# Nanobody design against 6,7-dimethyl-8-ribityllumazine synthase

The target was 6,7-dimethyl-8-ribityllumazine synthase from *Ahniella*.

Target sequence, possibly a single domain: MTQLDPDLDTESLQVAIIASRFNAGVVDRLIQGAVKTLIDQGLAPQGIALMRVPGAWELPLLAKRLADSGAFDGIIALGCVVRGETAHFDVIVNESGRGLMQVSLESGVPISNGVLACESEAQAIARAGGELGNKGEEAATALLELIGVVEAVETTFDMLELNDGPNSGLDIDEVMDAMEDMRQALEAQERKKKAR

Starting nanobody, numbered sequentially rather than by an antibody scheme: QVQLQESGGGLVQPGGSLRLSCAASGSNISDSSLGWYRQAPGKQREPVAISFDEGVTYYAEPVKGRFTISRDNAQNKVYLQMNSLKPEDTAVYYCWLNDFLTGEDSWGQGTQVTVSS

Predicted complex (target, then binder):
Amino acid sequence: MTQLDPDLDTESLQVAIIASRFNAGVVDRLIQGAVKTLIDQGLAPQGIALMRVPGAWELPLLAKRLADSGAFDGIIALGCVVRGETAHFDVIVNESGRGLMQVSLESGVPISNGVLACESEAQAIARAGGELGNKGEEAATALLELIGVVEAVETTFDMLELNDGPNSGLDIDEVMDAMEDMRQALEAQERKKKAR
Amino acid sequence: QVQLQESGGGLVQPGGSLRLSCAASGSNISDSSLGWYRQAPGKQREPVAISFDEGVTYYAEPVKGRFTISRDNAQNKVYLQMNSLKPEDTAVYYCWLNDFLTGEDSWGQGTQVTVSS
Repeated sequence: MTQLDPDLDTESLQVAIIASRFNAGVVDRLIQGAVKTLIDQGLAPQGIALMRVPGAWELPLLAKRLADSGAFDGIIALGCVVRGETAHFDVIVNESGRGLMQVSLESGVPISNGVLACESEAQAIARAGGELGNKGEEAATALLELIGVVEAVETTFDMLELNDGPNSGLDIDEVMDAMEDMRQALEAQERKKKAR
Repeated sequence: QVQLQESGGGLVQPGGSLRLSCAASGSNISDSSLGWYRQAPGKQREPVAISFDEGVTYYAEPVKGRFTISRDNAQNKVYLQMNSLKPEDTAVYYCWLNDFLTGEDSWGQGTQVTVSS
């Protein structure tokens, strides 16, 4: 099969949801959306771990410990920061996002960022199951798509290594075919997002 | 090391109610996901209701609005209130606990629920 397998084996995935307690009314709605999305996509409920930290500032350290554990295929970070609730809004938002990205790149573990950074509580509620959808659902969907793409890329490279048994060199035609298959799968995913 | 003991199963008429209880020992449930699975004859064990923590729950679609999961972290117990029971709810109900730090599942022995006229 030369294209991405749309049947990612979600029943065996282990996913951590890490979530801030601050703005719990909003964040609990994000978690519900993420959990529903994961289970609707076929994760077993026992494959979902939920852990809480005080606020978005604490998310990167927990993400690092979970990513380094080797126990999880992916991490969903959820939180809510509203401007005016802290004098340090920009610092918290920027450094939590930077920390989560750094953990993901360093560990190779997919991490989706569902931390809301909003100008008002009304704006946050709108994105936590209101008129603008649920960021927790979006974060869970993005995570599963990323896991699938990364697995497809890794599977393709493993196939190339097997085909290079006695000939230990890259076959450019095979690499280009794999890259084209990956590009087409990413474009199909983007069309689904735009058609929402 | 974690031990789960269920109670509250039995025979009930359609439309009736039962409340299942599960006592956990060997672990503090406040750090765990826990809940209920069921297995009807000839079927795979399936999730029914899961409490991921005190604020976040999952319900399987066939039981939404009829079943309510709750936990008592102080007493290390989880409950399943089952209302408006249907013959399709007939199954062995298992208490389940997952320690997210170790990834280990623990299962109770199961309690029979039979909904029959």

All structures and effects on binding described here were computed, not measured.

## 1. Positions 98 and 103

Mutating asparagine 98 to histidine and glycine 103 to phenylalanine, both in the binder's CDR3, improved predicted binding. Asn98 had only grazed target Gln46, whereas His98 lay against it and hydrogen-bonded to its backbone. Phe103 reached target Ala71 and Phe72, a nonpolar loop patch that glycine had left unused. Either gain could have helped, and the pair became the running best.

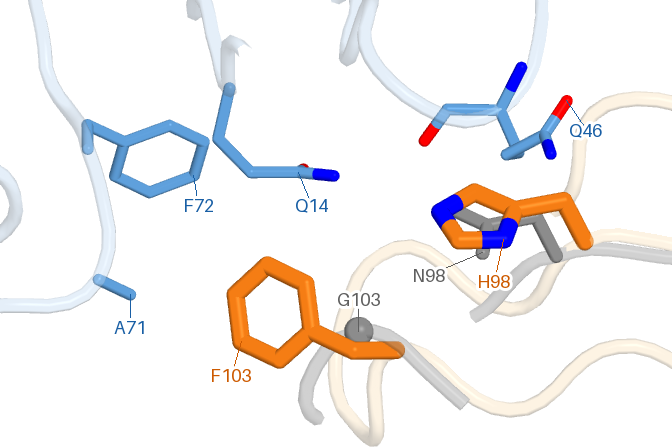
Glycine 103 to phenylalanine and asparagine 98 to histidine near target Gln14, Gln46, Ala71 and Phe72, with old side chains gray, new ones orange and target residues blue. Here and below, any dashes link polar atoms that lie close in one sampled model; the discussion ignores those that don't recur across predictions.

## 2. Positions 98 and 103

With histidine 98 to asparagine and phenylalanine 103 to asparagine, the design ranked lower. Asn103 hydrogen-bonded to target Gln14, but the contacts made by both rings largely vanished, and binder Phe100 left target Ala49 and Leu50. The new polar bond apparently could not repay the lost packing.

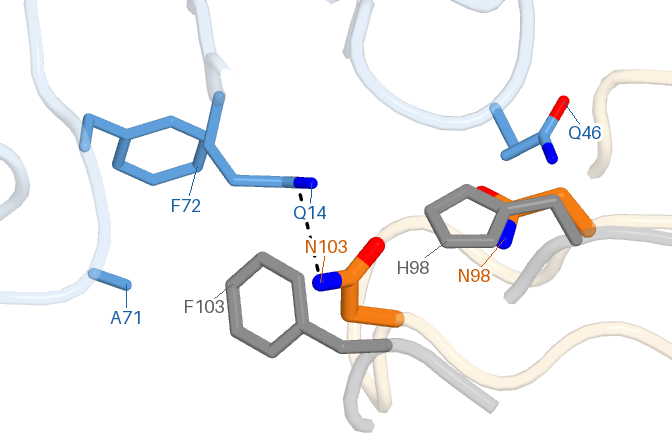
Phenylalanine 103 to asparagine and histidine 98 to asparagine, with target Gln14, Gln46, Ala71 and Phe72.

## 3. Positions 52 and 100

Phenylalanine 52 to valine in CDR2, together with phenylalanine 100 to leucine in CDR3, sharply reduced predicted binding. Val52 kept target Val35 and traded Ile48 for Leu50, while Leu100 lost its hold on the target strand at Ala49 and Leu50. Binder Phe103 also left its loop patch, suggesting that the smaller side chains unsettled the wider interface.

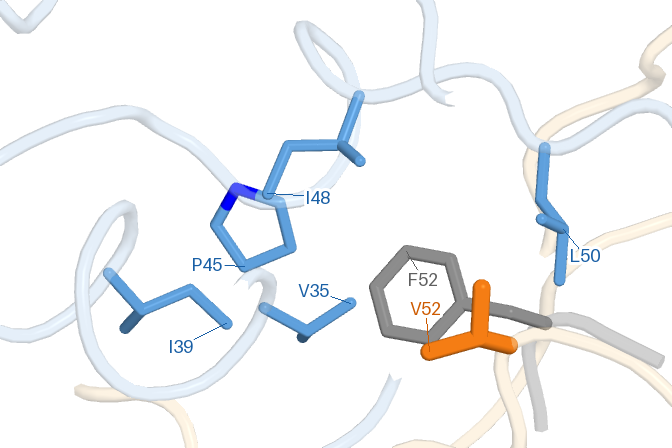
Phenylalanine 52 to valine, with target Val35, Ile39, Pro45, Ile48 and Leu50.

## 4. Positions 33 and 56

The step combining serine 33 to threonine in CDR1 with valine 56 to isoleucine in CDR2 ranked higher. Thr33, like serine, only brushed target Ile48. Ile56 retained target Ile31 and Leu50 and added Asp28 and Gln32, so its extra carbon probably filled space between helix and strand. Although binder Phe100 lost target Leu50, both mutations entered the running best.

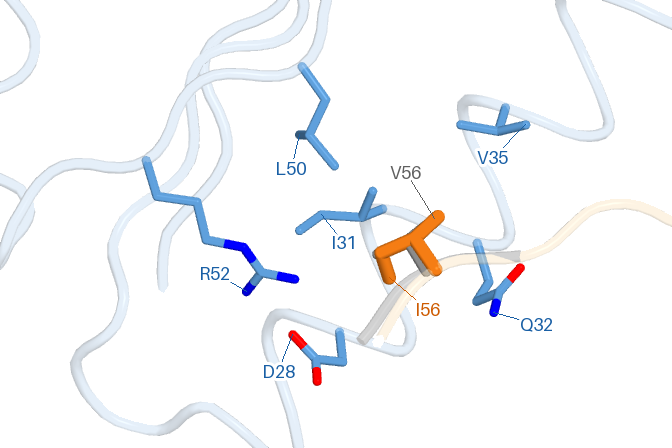
Valine 56 to isoleucine, with target Asp28, Ile31, Gln32, Val35, Leu50 and Arg52.

## 5. Positions 56 and 105

Predicted binding was greatly reduced by isoleucine 56 to valine with aspartate 105 to proline. Val56 fell short of target Asp28, and Pro105, in CDR3, gave up a marginal contact with target Gln46. These small losses hardly explained the size of the drop; proline may also have constrained the loop's backbone.

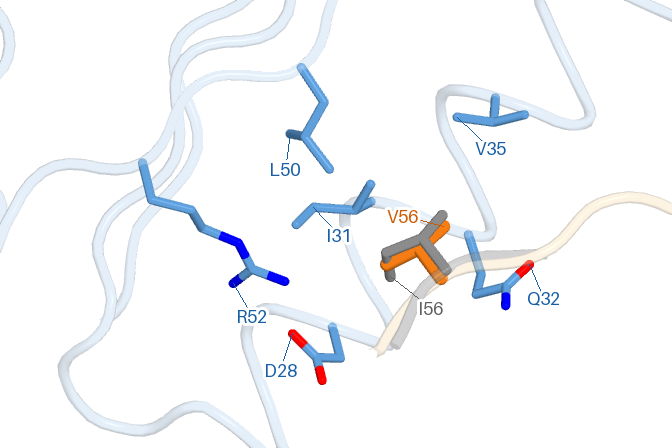
Isoleucine 56 to valine, with target Asp28, Ile31, Gln32, Val35, Leu50 and Arg52.

## 6. Positions 33 and 58

Threonine 33 to leucine and, in CDR2, tyrosine 58 to phenylalanine gave a design that ranked lower. Leu33 merely skimmed target Pro45 and Ile48, and Phe58 rested on target Ile39 as tyrosine had. The contacts did not show whether the added bulk or the missing hydroxyl mattered.

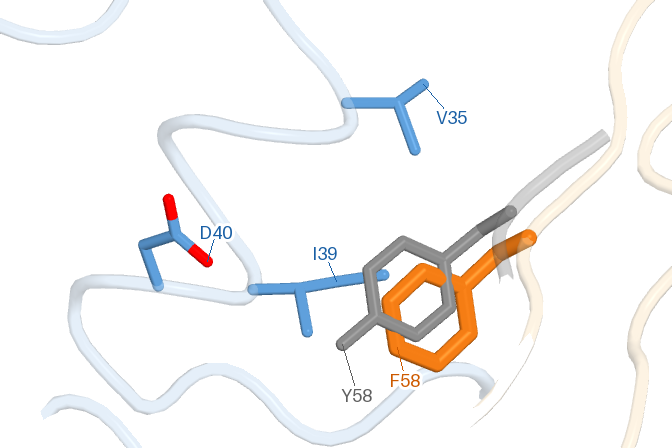
Tyrosine 58 to phenylalanine, with target Val35, Ile39 and Asp40.

## 7. Positions 52, 103 and 105

Together, phenylalanine 52 to tyrosine, phenylalanine 103 to isoleucine and aspartate 105 to glutamate reduced predicted binding. Tyr52 hydrogen-bonded to the backbone of target Pro45 but lost Val35 and Ile39. Ile103 did not hold the target loop, Glu105 remained peripheral, and binder His98 let go of target Gln46. Again, a new hydrogen bond seemed poor compensation for lost packing.

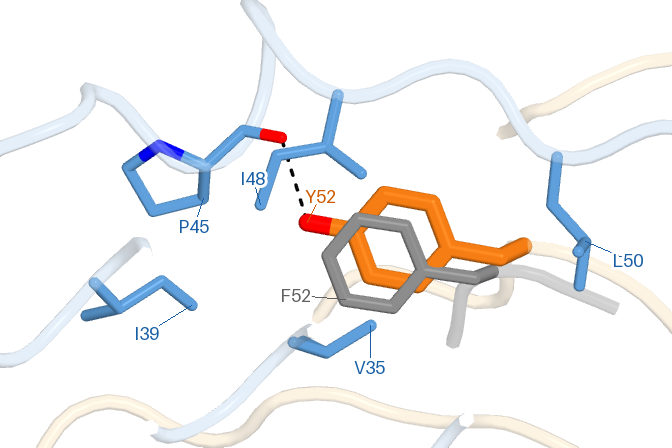
Phenylalanine 52 to tyrosine, with target Val35, Ile39, Pro45, Ile48 and Leu50.

## 8. Positions 58 and 105

Pairing tyrosine 58 to phenylalanine with aspartate 105 to arginine ranked far lower. Phe58 still met target Ile39, and Arg105 hydrogen-bonded to target Gln14, but binder His98 no longer lay against target Gln46. The long, positive arginine may have disturbed CDR3, although the contacts accounted for little of so large a decline.

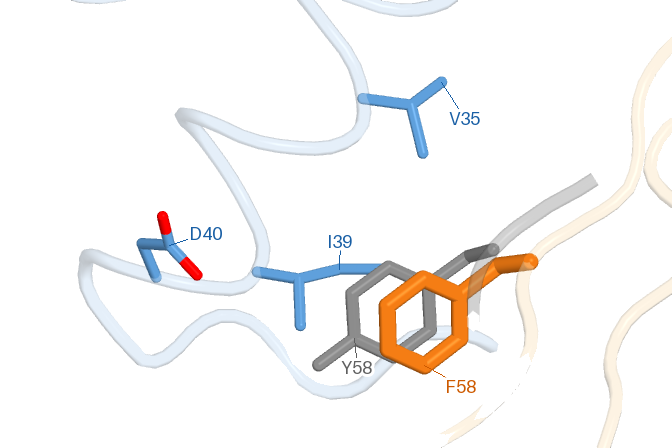
Tyrosine 58 to phenylalanine, with target Val35, Ile39 and Asp40.

## 9. Positions 53 and 58

Two CDR2 mutations, aspartate 53 to isoleucine and tyrosine 58 to valine, left predicted binding much reduced. Ile53 kept target Leu50 but could not form aspartate's salt bridge with target Arg52. Val58 touched target Val35 as well as Ile39, while binder Phe103 lost target Phe72. Binder Glu54 formed salt bridges with target Arg21 and Arg52, but these apparently did not offset the changes.

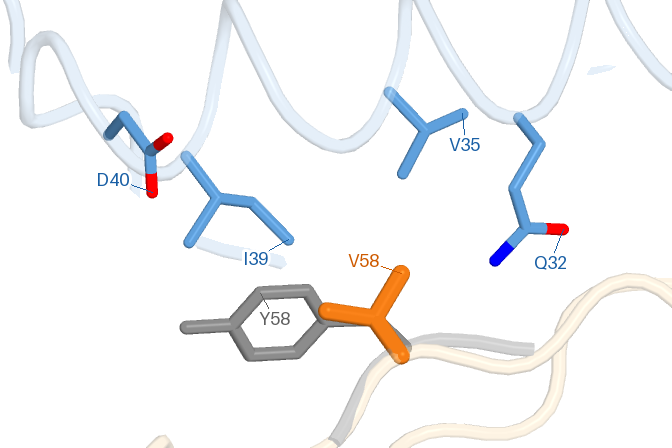
Tyrosine 58 to valine, with target Gln32, Val35, Ile39 and Asp40.

## 10. Positions 34, 55 and 105

Leucine 34 to valine, glycine 55 to serine and aspartate 105 to serine jointly improved predicted binding. Position 34, in CDR1, had no stable target contact before or after. In CDR2, Ser55 added faint contacts with target Asp28 and Arg52 to glycine's with Gln32, and Ser105 stayed at the fringe of target Gln46. The contacts offered no clear explanation, and all three mutations joined the running best.

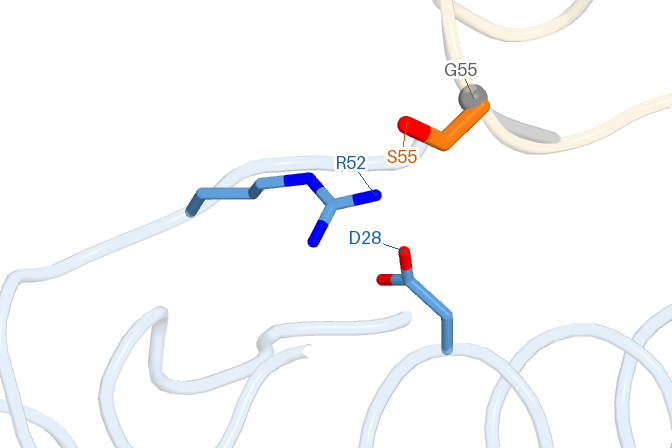
Glycine 55 to serine, with target Asp28 and Arg52.

## 11. Positions 53, 55 and 56

The design carrying aspartate 53 to serine, serine 55 to tyrosine and isoleucine 56 to phenylalanine ranked much lower. Ser53 lost the salt bridge to target Arg52, while Tyr55 leaned on target Asp28. Phe56 moved along the target helix toward Val35 and Lys36, keeping Gln32 but abandoning Asp28, Ile31 and Leu50. Its ring may have been too bulky for the space isoleucine filled.

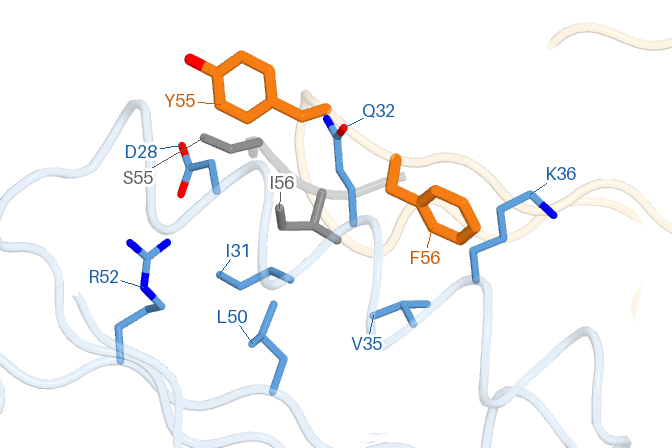
Isoleucine 56 to phenylalanine and serine 55 to tyrosine, with target Asp28, Ile31, Gln32, Val35, Lys36, Leu50 and Arg52.

## 12. Positions 55 and 98

Predicted binding was reduced after serine 55 to phenylalanine and histidine 98 to alanine. Despite its size, Phe55 only grazed target Asp28 and Arg52. Ala98 still touched target Gln46 but could not hydrogen-bond to its backbone, a plausible cost. In the binder framework, Pro47 lost target Pro45, while Glu61 gained a salt bridge with target Lys36.

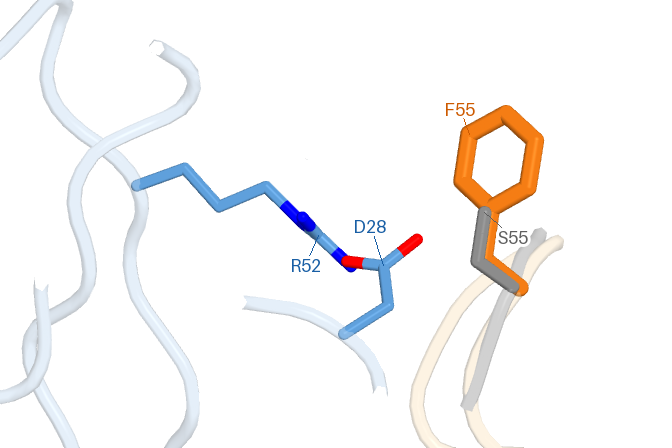
Serine 55 to phenylalanine, with target Asp28 and Arg52.

## 13. Positions 52 and 100

Phenylalanine 52 to leucine with phenylalanine 100 to leucine ranked lower. Leu52 preserved the ring's contacts with target Val35, Ile48 and Leu50. Leu100 kept target Ala49 but lost Met51, and binder Phe103 withdrew from target Gln14 and Ala71. The visible losses thus lay in CDR3, hinting that the ring at 100 helped position that loop.

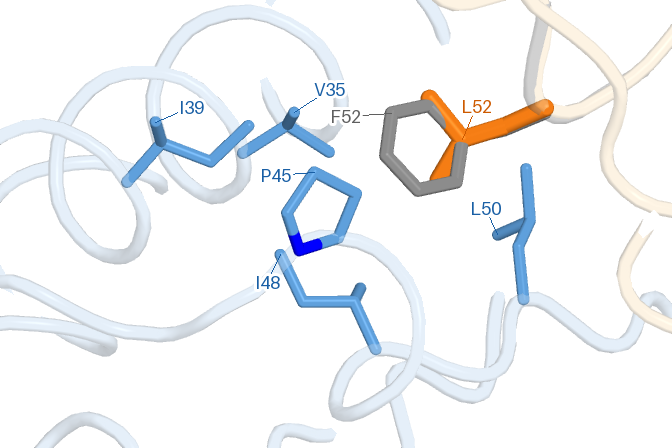
Phenylalanine 52 to leucine, with target Val35, Ile39, Pro45, Ile48 and Leu50.

## 14. Positions 53 and 55

Changing aspartate 53 to leucine and serine 55 to glutamate reduced predicted binding. Leu53 lay against target Leu50 and Arg52 but offered the arginine no countercharge. Glu55 made only light contact with target Asp28 and Gln32, bringing one acid near another. Either the missing salt bridge or charge repulsion could have contributed.

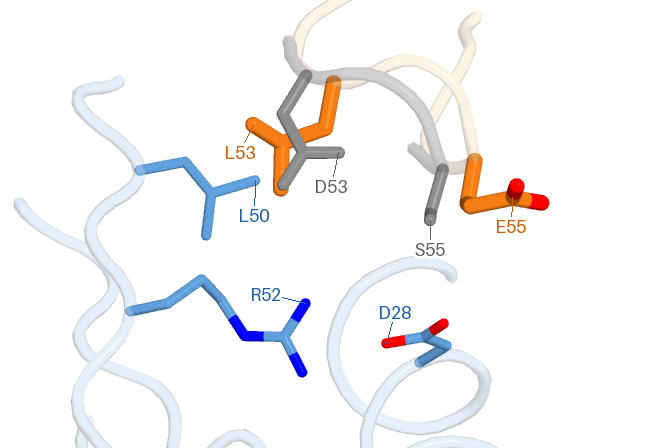
Aspartate 53 to leucine and serine 55 to glutamate, with target Asp28, Leu50 and Arg52.

## 15. Positions 52, 56 and 100

A step with phenylalanine 52 to leucine, isoleucine 56 to valine and phenylalanine 100 to histidine ranked far lower. Leu52 now held only target Val35, Val56 only target Ile31, and the more polar His100 nothing consistently. Binder His98 also lost its hydrogen bond. New polar contacts, from binder Tyr58 to target Asp40 and binder Glu61 to target Lys36, seemed unable to replace the nonpolar packing.

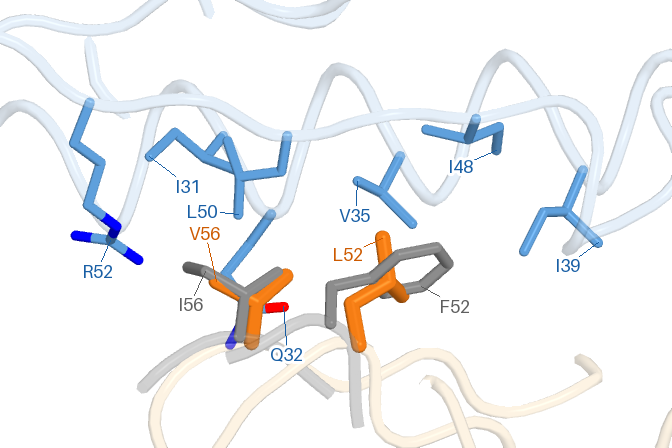
Isoleucine 56 to valine and phenylalanine 52 to leucine, with target Ile31, Gln32, Val35, Ile39, Ile48, Leu50 and Arg52.

## 16. Positions 52, 58 and 100

Phenylalanine 52 to glutamate, tyrosine 58 to aspartate and phenylalanine 100 to leucine greatly reduced predicted binding. The binder could not be placed reliably, so its new contacts were unknown. The two acids replaced rings that had covered target Val35, Ile39, Ile48 and Leu50, a nonpolar surface where burying charge would probably be costly.

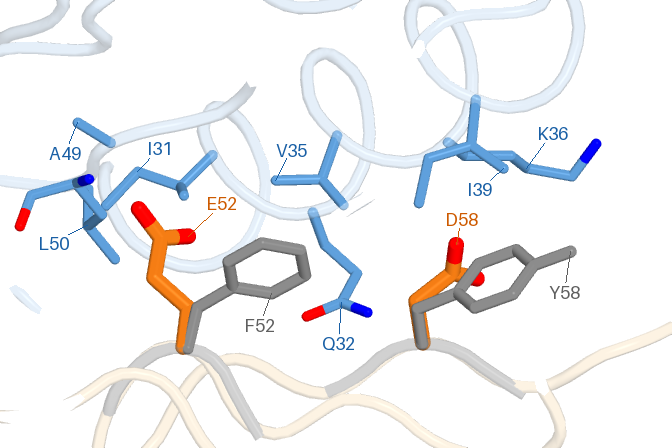
Phenylalanine 52 to glutamate and tyrosine 58 to aspartate, overlaid on the earlier design's pose, with target Ile31, Gln32, Val35, Lys36, Ile39, Ala49 and Leu50.

## What the predictions favored

The best design overall came from step 10 and retained the mutations of steps 1 and 4. It ranked far higher than the starting nanobody, and its interface was predicted with confidence.

Final sequence: QVQLQESGGGLVQPGGSLRLSCAASGSNISDSTVGWYRQAPGKQREPVAISFDESITYYAEPVKGRFTISRDNAQNKVYLQMNSLKPEDTAVYYCWLHDFLTFESSWGQGTQVTVSS

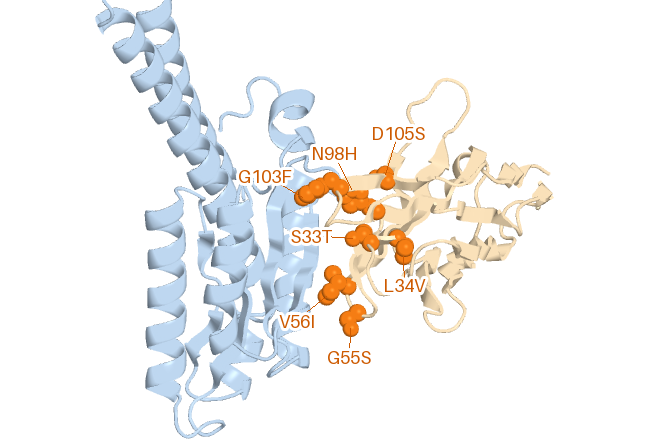
The final complex, with the target pale blue, the binder pale orange and side chains differing from the start as orange spheres.

Because every step combined mutations, preferences at single positions remained inferences. In CDR2, the predictions favored nonpolar cover for the target's helix and neighboring strand: Phe52 on target Val35, Ile48 and Leu50, the branched Ile56 among target Asp28, Ile31, Gln32 and Leu50, and Tyr58 on target Ile39. Binder Asp53 supplied a negative charge for target Arg52, and the backbone of binder Thr57 hydrogen-bonded to target Gln32.

In CDR3, they favored rings: His98 bonding to the backbone of target Gln46, Phe100 on target Ala49 and Met51, and Phe103 on target Gln14, Ala71 and Phe72. Binder Pro47, Ile50 and Trp96, never varied, covered target Pro45. Small serines suited the peripheral binder positions 55 and 105.

The predictions disfavored designs that shrank or charged the binder's aromatic side chains, removed its acid at 53 or hydroxyl at 58, replaced Ile56 with valine or phenylalanine, put bulk at 55 or 105, or traded nonpolar packing for an isolated hydrogen bond.